# Side-chain edits in a minibinder against a DUF3788 protein

The target was a DUF3788 domain-containing protein from Bacteroidota: MDDISVFTDKTIIPDEETLSSGIGDTYPLWNDIKSYVYEHYPKATEEWKYPGAKYGWSFRVKDKKRVIIYLLPRENYFLAAMVFSPKATEMVLESPITDIIKDELRAARPYAEGRGIRIPVKNQKDVKDIKLLIDIKLAH

The starting design was a 68-residue minibinder: SLIEVIEELIEEYPEHREILEAFKEYVKENNDDESPDEAIADFFMMVPNNPEAQEAYDLVEEMYEKNQ

Predicted starting complex, target first:
């Protein structure tokens, strides 16, 4: 089955209640990650985007020039997705981030803007590394 | 334009029609908010990362860059 958003109706932008129902027990983790970005970059803004009915709604936190992090809702969990420049990629590989994430980053196909990774967030242990990745993203 | 690039790719690569039509519609709806480069990056980060999406991304980037 293709990996798509739990929220497929173009006419209904997810609100907090809809989001909480869709991603379930991971909703506090979504808010924790979002709050972490705002704590370290208060000028950030957020928005939902709809890439189409096959893919459904996706969420992002951004500054004026770039997306800092994508939050991709799924049924009872979500993906945290980020793109890292070549310099930022090097910093991630040198950091204490789990090898699973480093391996995904090494295997990622480089796009023009850098390497993209998508990390499942299913429980609290997944959040620590994402916060460190946000630190690296905001530094570069 | 990016819309013209997408339309040409749909004709040339009908096997990618589904994702390219979705991308075309995304670009139309977000024209005021995103440059072509931003739209390419954002759309392809939001869809499943599978070989078909990667090939479509490569085709879009290649043809759009050539037409600049």

The site lay on the target's strands and neighbouring loops. It combined basic residues (Lys49, Arg60, Lys62, Arg109, Arg118) with aromatic and nonpolar ones (Pro51, Tyr55, Tyr70, Val83, Tyr111). All structures and binding effects described here were computed, and none was measured. Each mutant was built on and compared with the best design so far, termed the parent sequence.

## 1. Position 38

The first mutant had glutamine in place of the binder's Glu38, which grazed the target's Lys65. The edit appeared neutral for predicted binding and was not kept. Glutamine only brushed target Lys65, Arg66 and Glu113, suggesting that charge here mattered little in this pose.

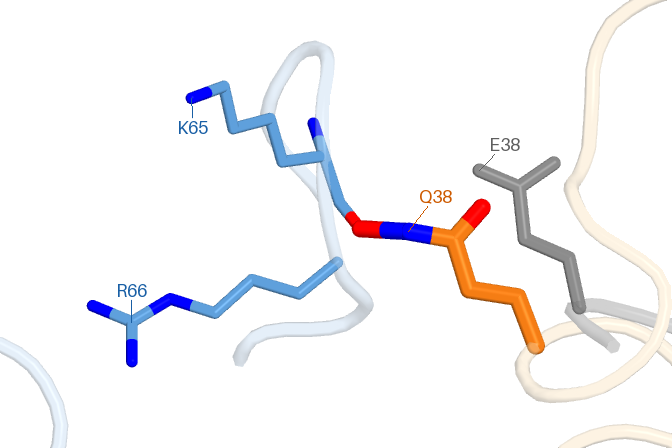
Glutamine in place of Glu38 near Lys65 and Arg66, with the old side chain gray, the new one orange and target residues blue. Throughout, dashed lines are the polar contacts of just the one model drawn; a bond that most other predictions lack is treated as absent in the text.

## 2. Positions 29, 42 and 48

This mutant had histidine in place of Glu29, glutamate in place of Asp42 and asparagine in place of Pro48. On the target, Glu29 had paired with Lys10, Asp42 had bonded to Arg60 and Tyr70, and Pro48 had touched Asp3 and Tyr55. Predicted affinity came out far behind the parent sequence. No reliable pose emerged, and no single edit could be blamed.

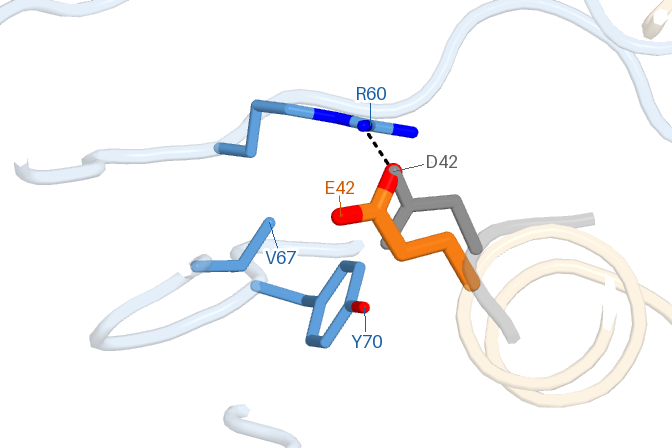
Glutamate in place of Asp42, with target Arg60, Val67 and Tyr70.

## 3. Position 33

Phenylalanine was tried in place of Asp33, a loop residue salt-bridged to target Lys49. The model suggested essentially unchanged binding, and the parent sequence stood. The ring found no lasting partner, so the original bridge was probably dispensable.

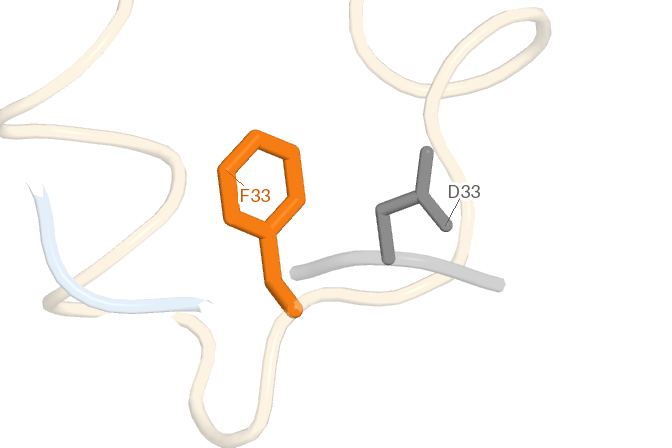
Phenylalanine in place of Asp33, the old binder laid onto the new pose, with no target residue near enough to draw.

## 4. Position 37

Leucine was tried in place of Asp37, which in helix 3 just reached target Glu113. This mutant likely ranked above the parent sequence as a binder and replaced it. Leucine rested against target Ala112, and the binder's Gln54 engaged target Arg109, although some polar contacts elsewhere lapsed. Trading a carboxylate near an acidic residue for nonpolar contact plausibly helped.

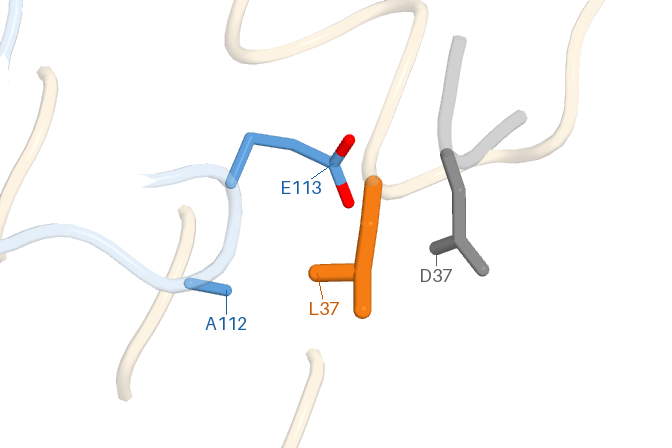
Leucine in place of Asp37, with target Ala112 and Glu113.

## 5. Positions 18, 37 and 43

The edits were aspartate in place of Glu18, valine in place of Leu37 and histidine in place of Phe43, residues that had met target Lys54, Ala112 and Pro51, respectively. Predicted affinity declined steeply. Aspartate kept the Lys54 salt bridge but lost the accompanying packing, valine lay against Glu113, and histidine hydrogen-bonded to the Pro51 backbone. Reduced nonpolar contact may have been the shared cost.

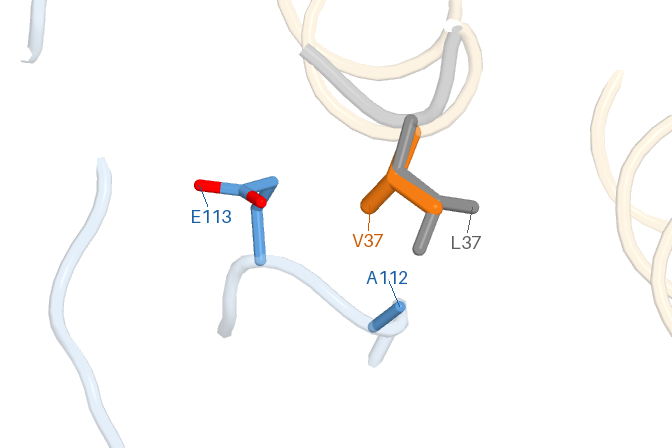
Valine in place of Leu37, with target Ala112 and Glu113.

## 6. Position 48

Glutamine was tried in place of Pro48, which lay against target Asp3 and Tyr55. The mutant was predicted to be the weaker binder. Glutamine contacted target Arg118 instead, and the binder's Gln54 left target Arg109. Proline's rigidity may have held the loop in a useful shape.

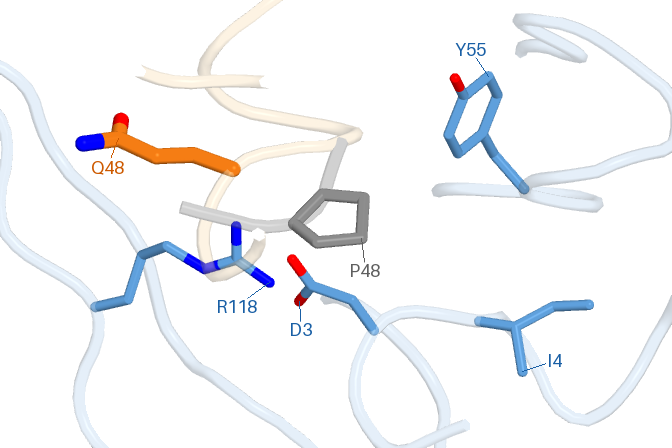
Glutamine in place of Pro48, with target Asp3, Ile4, Tyr55 and Arg118.

## 7. Position 57

Leucine was tried in place of Tyr57, a helix 4 residue resting on target Tyr111. The edit appeared to compromise binding in the model. Leucine still touched Tyr111, but binder Gln54 lost its hydrogen bond to target Arg109. A broad aromatic ring probably suited Tyr111 better.

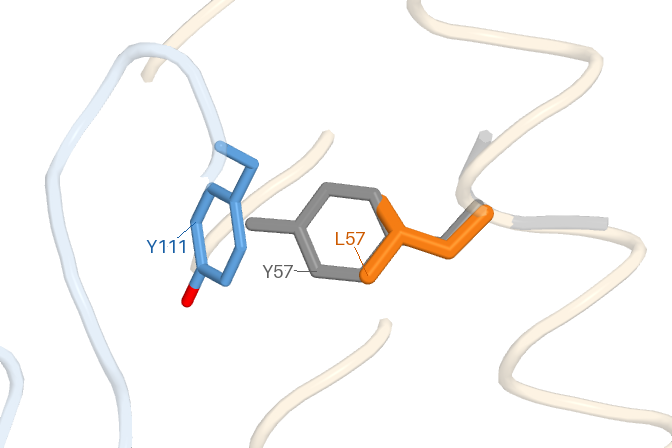
Leucine in place of Tyr57, with target Tyr111.

## 8. Positions 42, 45 and 55

This mutant had isoleucine in place of Asp42, aspartate in place of Met45 and tyrosine in place of Glu55. On the target, Asp42 had held Arg60 and Tyr70, Met45 had nestled among Tyr70, Ala81, Val83, Gly116 and Arg118, and Glu55 had skimmed Arg109. Computed affinity fell far behind, with no dependable pose. Removing a salt bridge and putting charge into a largely nonpolar pocket were both plausible causes.

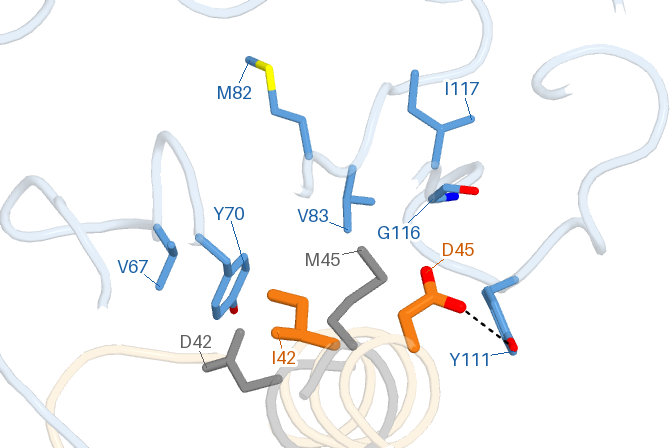
Aspartate in place of Met45 and isoleucine in place of Asp42, with target residues including Tyr70, Val83 and Gly116.

## 9. Position 46

Threonine was tried in place of Met46, which spanned target Lys49, Pro51, Ser58 and Tyr70. The modelled complex suggested looser binding. Threonine kept Ser58 and Tyr70 and added Leu72, but lost Lys49 and Pro51, presumably for lack of reach.

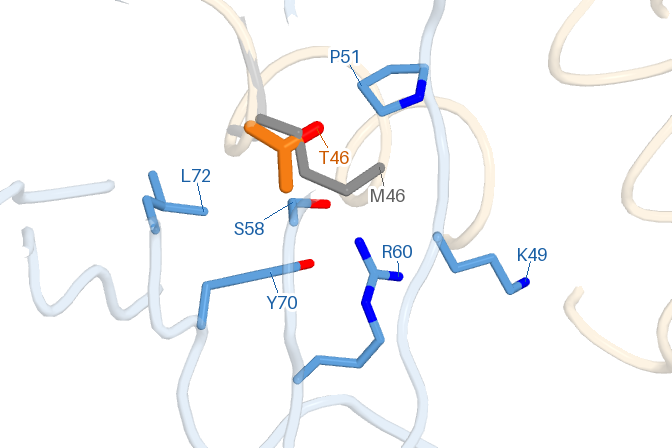
Threonine in place of Met46, with target Lys49, Pro51, Ser58, Arg60, Tyr70 and Leu72.

## 10. Position 44

Histidine was tried in place of Phe44, which made a backbone hydrogen bond with target Arg118. The mutant likely ranked far below the parent sequence as a binder. The bond survived and histidine touched target Tyr111, while binder Met45 and Asn49 lost packing against Arg118. These shifts did not readily explain so large a drop; phenylalanine may have supported the binder's own fold.

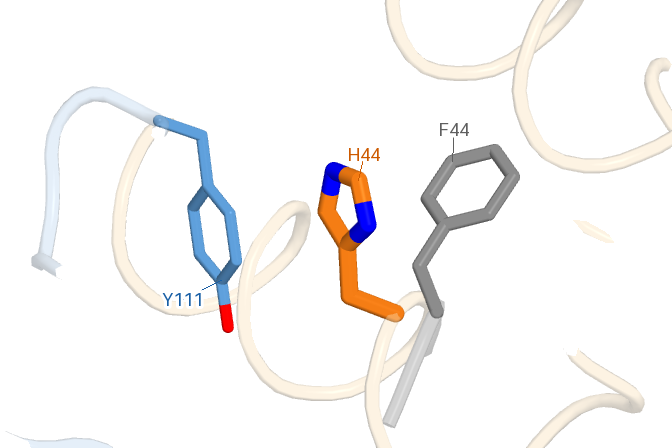
Histidine in place of Phe44, with target Tyr111.

## 11. Positions 34, 41 and 58

The edits were aspartate in place of Glu34, glutamine in place of Ala41 and glutamate in place of Asp58. The old residues had, respectively, paired with target Arg60, touched Glu113 and paired with Arg109. Predicted affinity improved, and this mutant became the parent sequence.

Asp34 bridged both Lys49 and Arg60 of the target. Gln41 hydrogen-bonded to Tyr70 and reached Val83, while Glu58 kept Arg109 and added Tyr111. The binder's Glu38 now paired with target Arg60, although Leu37 left target Ala112. A better fit to the basic surface seemed likely, but no edit could be credited alone.

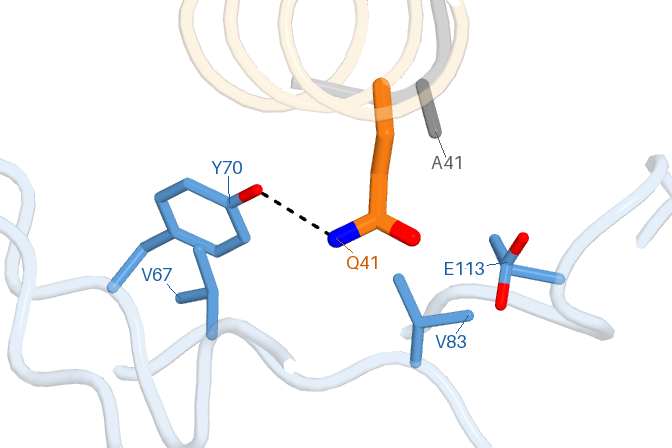
Glutamine in place of Ala41, with target Val67, Tyr70, Val83 and Glu113.

## 12. Positions 26, 38 and 57

This mutant had phenylalanine in place of Tyr26, leucine in place of Glu38 and leucine in place of Tyr57. On the target, Tyr26 had touched Tyr50 and Pro51, Glu38 had bridged Arg60 and Lys62, and Tyr57 had met Tyr111. It was predicted to be a much weaker binder. Phe26 lost Tyr50, Leu38 lay against Glu113, and the binder's Asp34 lost its salt bridges. The broken charge network probably compounded the cost of Leu57 seen in mutant 7.

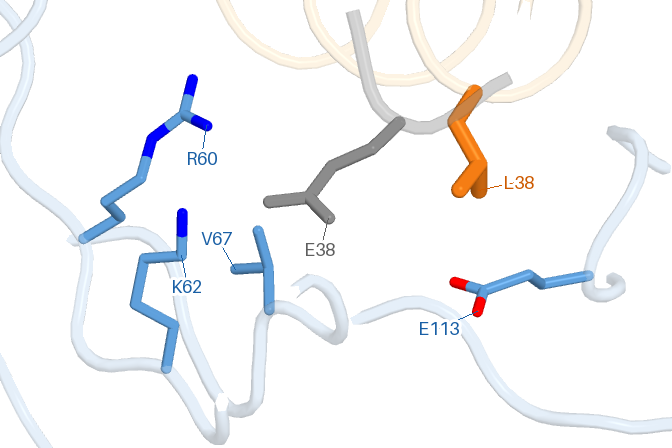
Leucine in place of Glu38, with target Arg60, Lys62, Val67 and Glu113.

## 13. Position 12

Glutamine was tried in place of Glu12, a helix 1 residue without persistent target contact. The edit appeared neutral in the prediction and was not kept. Glutamine likewise stayed clear of the interface.

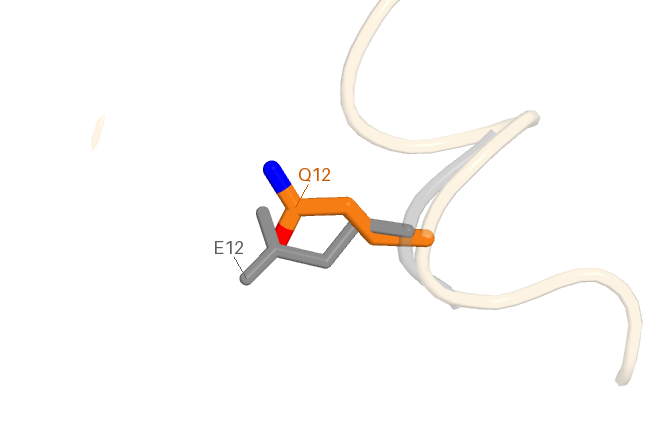
Glutamine in place of Glu12, with no target residue near enough to draw.

## 14. Positions 38, 46 and 48

The edits were tyrosine in place of Glu38, tyrosine in place of Met46 and phenylalanine in place of Pro48. On the target, these residues had engaged the Arg60 and Lys62 pair, the patch around Ser58, and Tyr55, respectively. Predicted affinity came out far behind, and no credible pose was found. The added rings may together have overcrowded the interface.

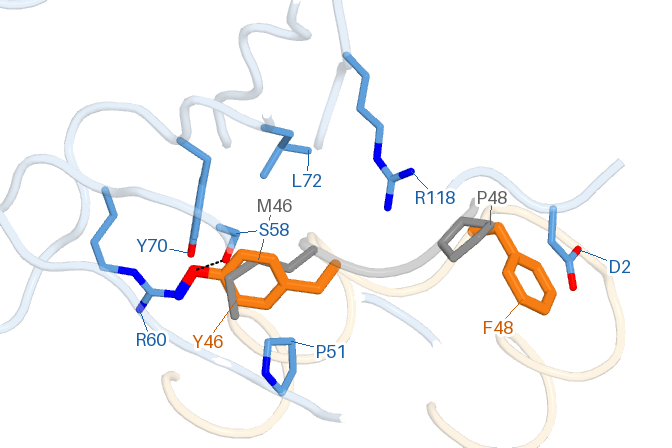
Tyrosine in place of Met46 and phenylalanine in place of Pro48, with target residues including Pro51, Ser58, Tyr70 and Arg118.

## 15. Positions 34, 38 and 49

This mutant had asparagine in place of Asp34, leucine in place of Glu38 and leucine in place of Asn49. The acids had bridged target Lys49, Arg60 and Lys62, and Asn49 had touched target Arg118. The model suggested much looser binding. Leu49 retained Arg118, but Asn34 had no stable partner and Leu38 only skimmed the target. Lost charge pairing was the likeliest cause.

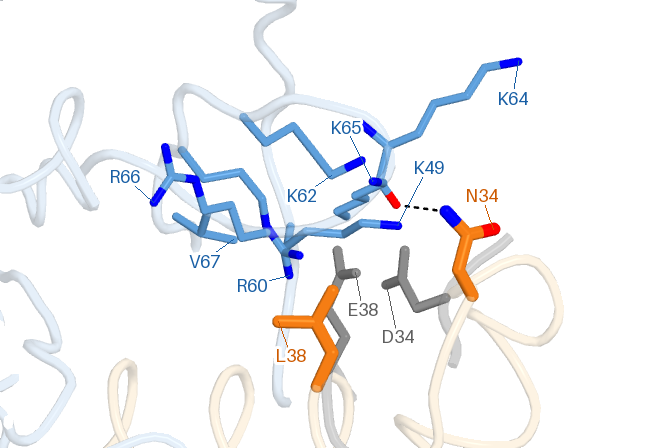
Leucine in place of Glu38 and asparagine in place of Asp34, with target residues including Lys49, Arg60 and Lys62.

## 16. Position 42

Tryptophan was tried in place of Asp42, which salt-bridged target Arg60 and hydrogen-bonded to Tyr70. The mutant likely ranked far below the parent sequence as a binder. The indole touched target Val67, Tyr70, Met82 and Val83, but both polar bonds vanished, and binder Glu38 also lost Arg60. Nonpolar bulk apparently could not replace a well-placed carboxylate.

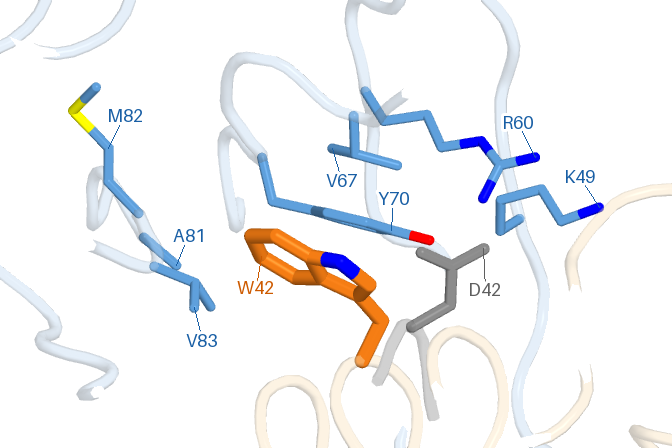
Tryptophan in place of Asp42, with target residues including Arg60, Val67, Tyr70, Met82 and Val83.

## 17. Positions 30, 34 and 57

The edits were aspartate in place of Asn30, glutamate in place of Asp34 and isoleucine in place of Tyr57. On the target, Asn30 had grazed Lys49 and Tyr50, Asp34 had bridged Lys49 and Arg60, and Tyr57 had met Tyr111. Predicted affinity declined. Asp30 took over Lys49, Glu34 held only Arg60, and Ile57 still touched Tyr111, while binder Glu38 lost its bridges. Either the rearranged charges or the missing ring could have been responsible.

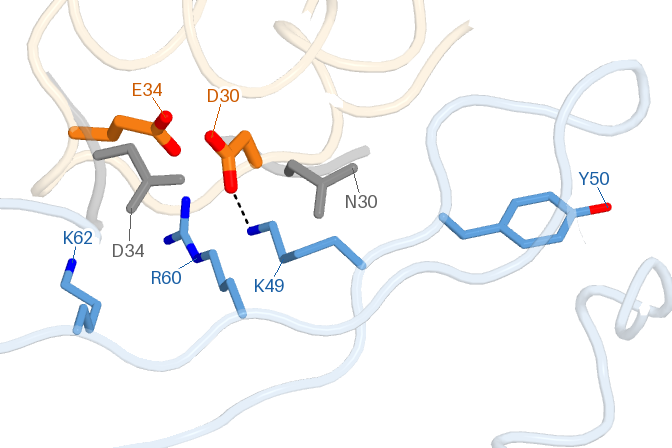
Glutamate in place of Asp34 and aspartate in place of Asn30, with target Lys49, Tyr50, Arg60 and Lys62.

## 18. Positions 34, 45 and 47

This mutant had asparagine in place of Asp34, tyrosine in place of Met45 and tryptophan in place of Val47. On the target, Asp34 had paired with Lys49 and Arg60, Met45 had occupied the pocket by Val83, and Val47 had touched Tyr55. It was predicted to bind far more weakly, and its pose remained unresolved. Crowding and lost charge may both have contributed.

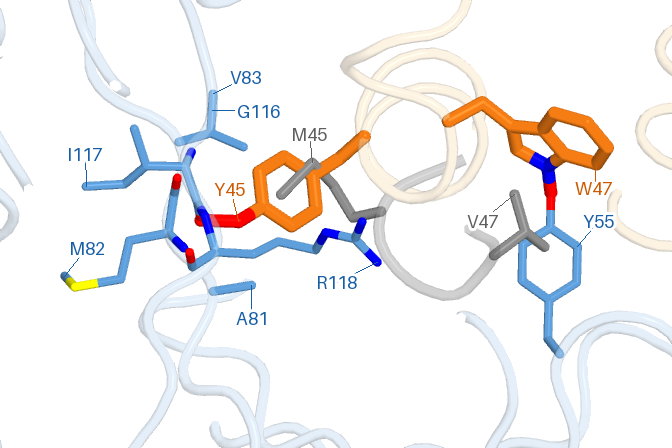
Tyrosine in place of Met45 and tryptophan in place of Val47, with target residues including Tyr55, Val83, Gly116 and Arg118.

## The best design and what the target favored

Mutant 11 was the best overall, carrying Asp34, Leu37, Gln41 and Glu58. It had a confidently modelled interface and was predicted to bind far better than the starting design.

Its sequence was: SLIEVIEELIEEYPEHREILEAFKEYVKENNDDDSPLEAIQDFFMMVPNNPEAQEAYELVEEMYEKNQ

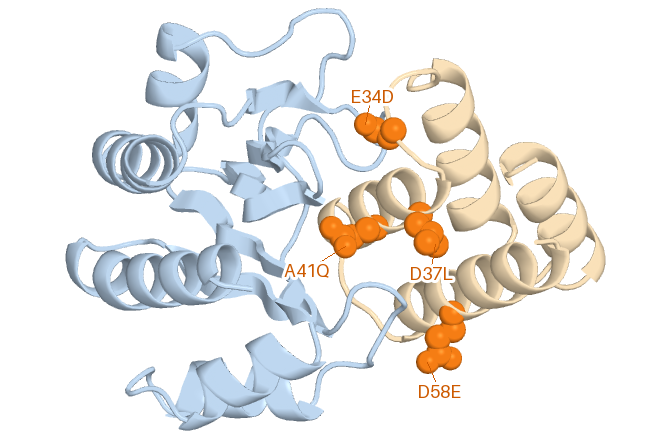
The final complex, with the target pale blue, the binder pale orange and side chains that differ from the start as orange spheres.

The predictions favored an interface centred on helix 3, with acids at binder positions 34, 38 and 42 facing target Lys49, Arg60 and Lys62. Asp42 had the most direct support, whereas Glu38 appeared to matter only once it formed salt bridges. Beside these, long, flexible methionines at binder positions 45 and 46 fitted around target Tyr70. The predictions also favored Phe44, a rigid Pro48, an aromatic residue at 57 against target Tyr111, and leucine over aspartate at 37, near target Glu113. Gln41 and Glu58 extended the interface, though their benefit was seen only together with Asp34.

Binder positions 12 and 33 tolerated the edits tried. The changes to avoid, by these predictions, were neutralizing the acidic cluster, shortening Met46, making position 44 polar, and replacing Pro48 or the ring of Tyr57. Large aromatic residues at 42, 45, 46 or 47 also accompanied steep predicted losses, although only position 42 was tested alone.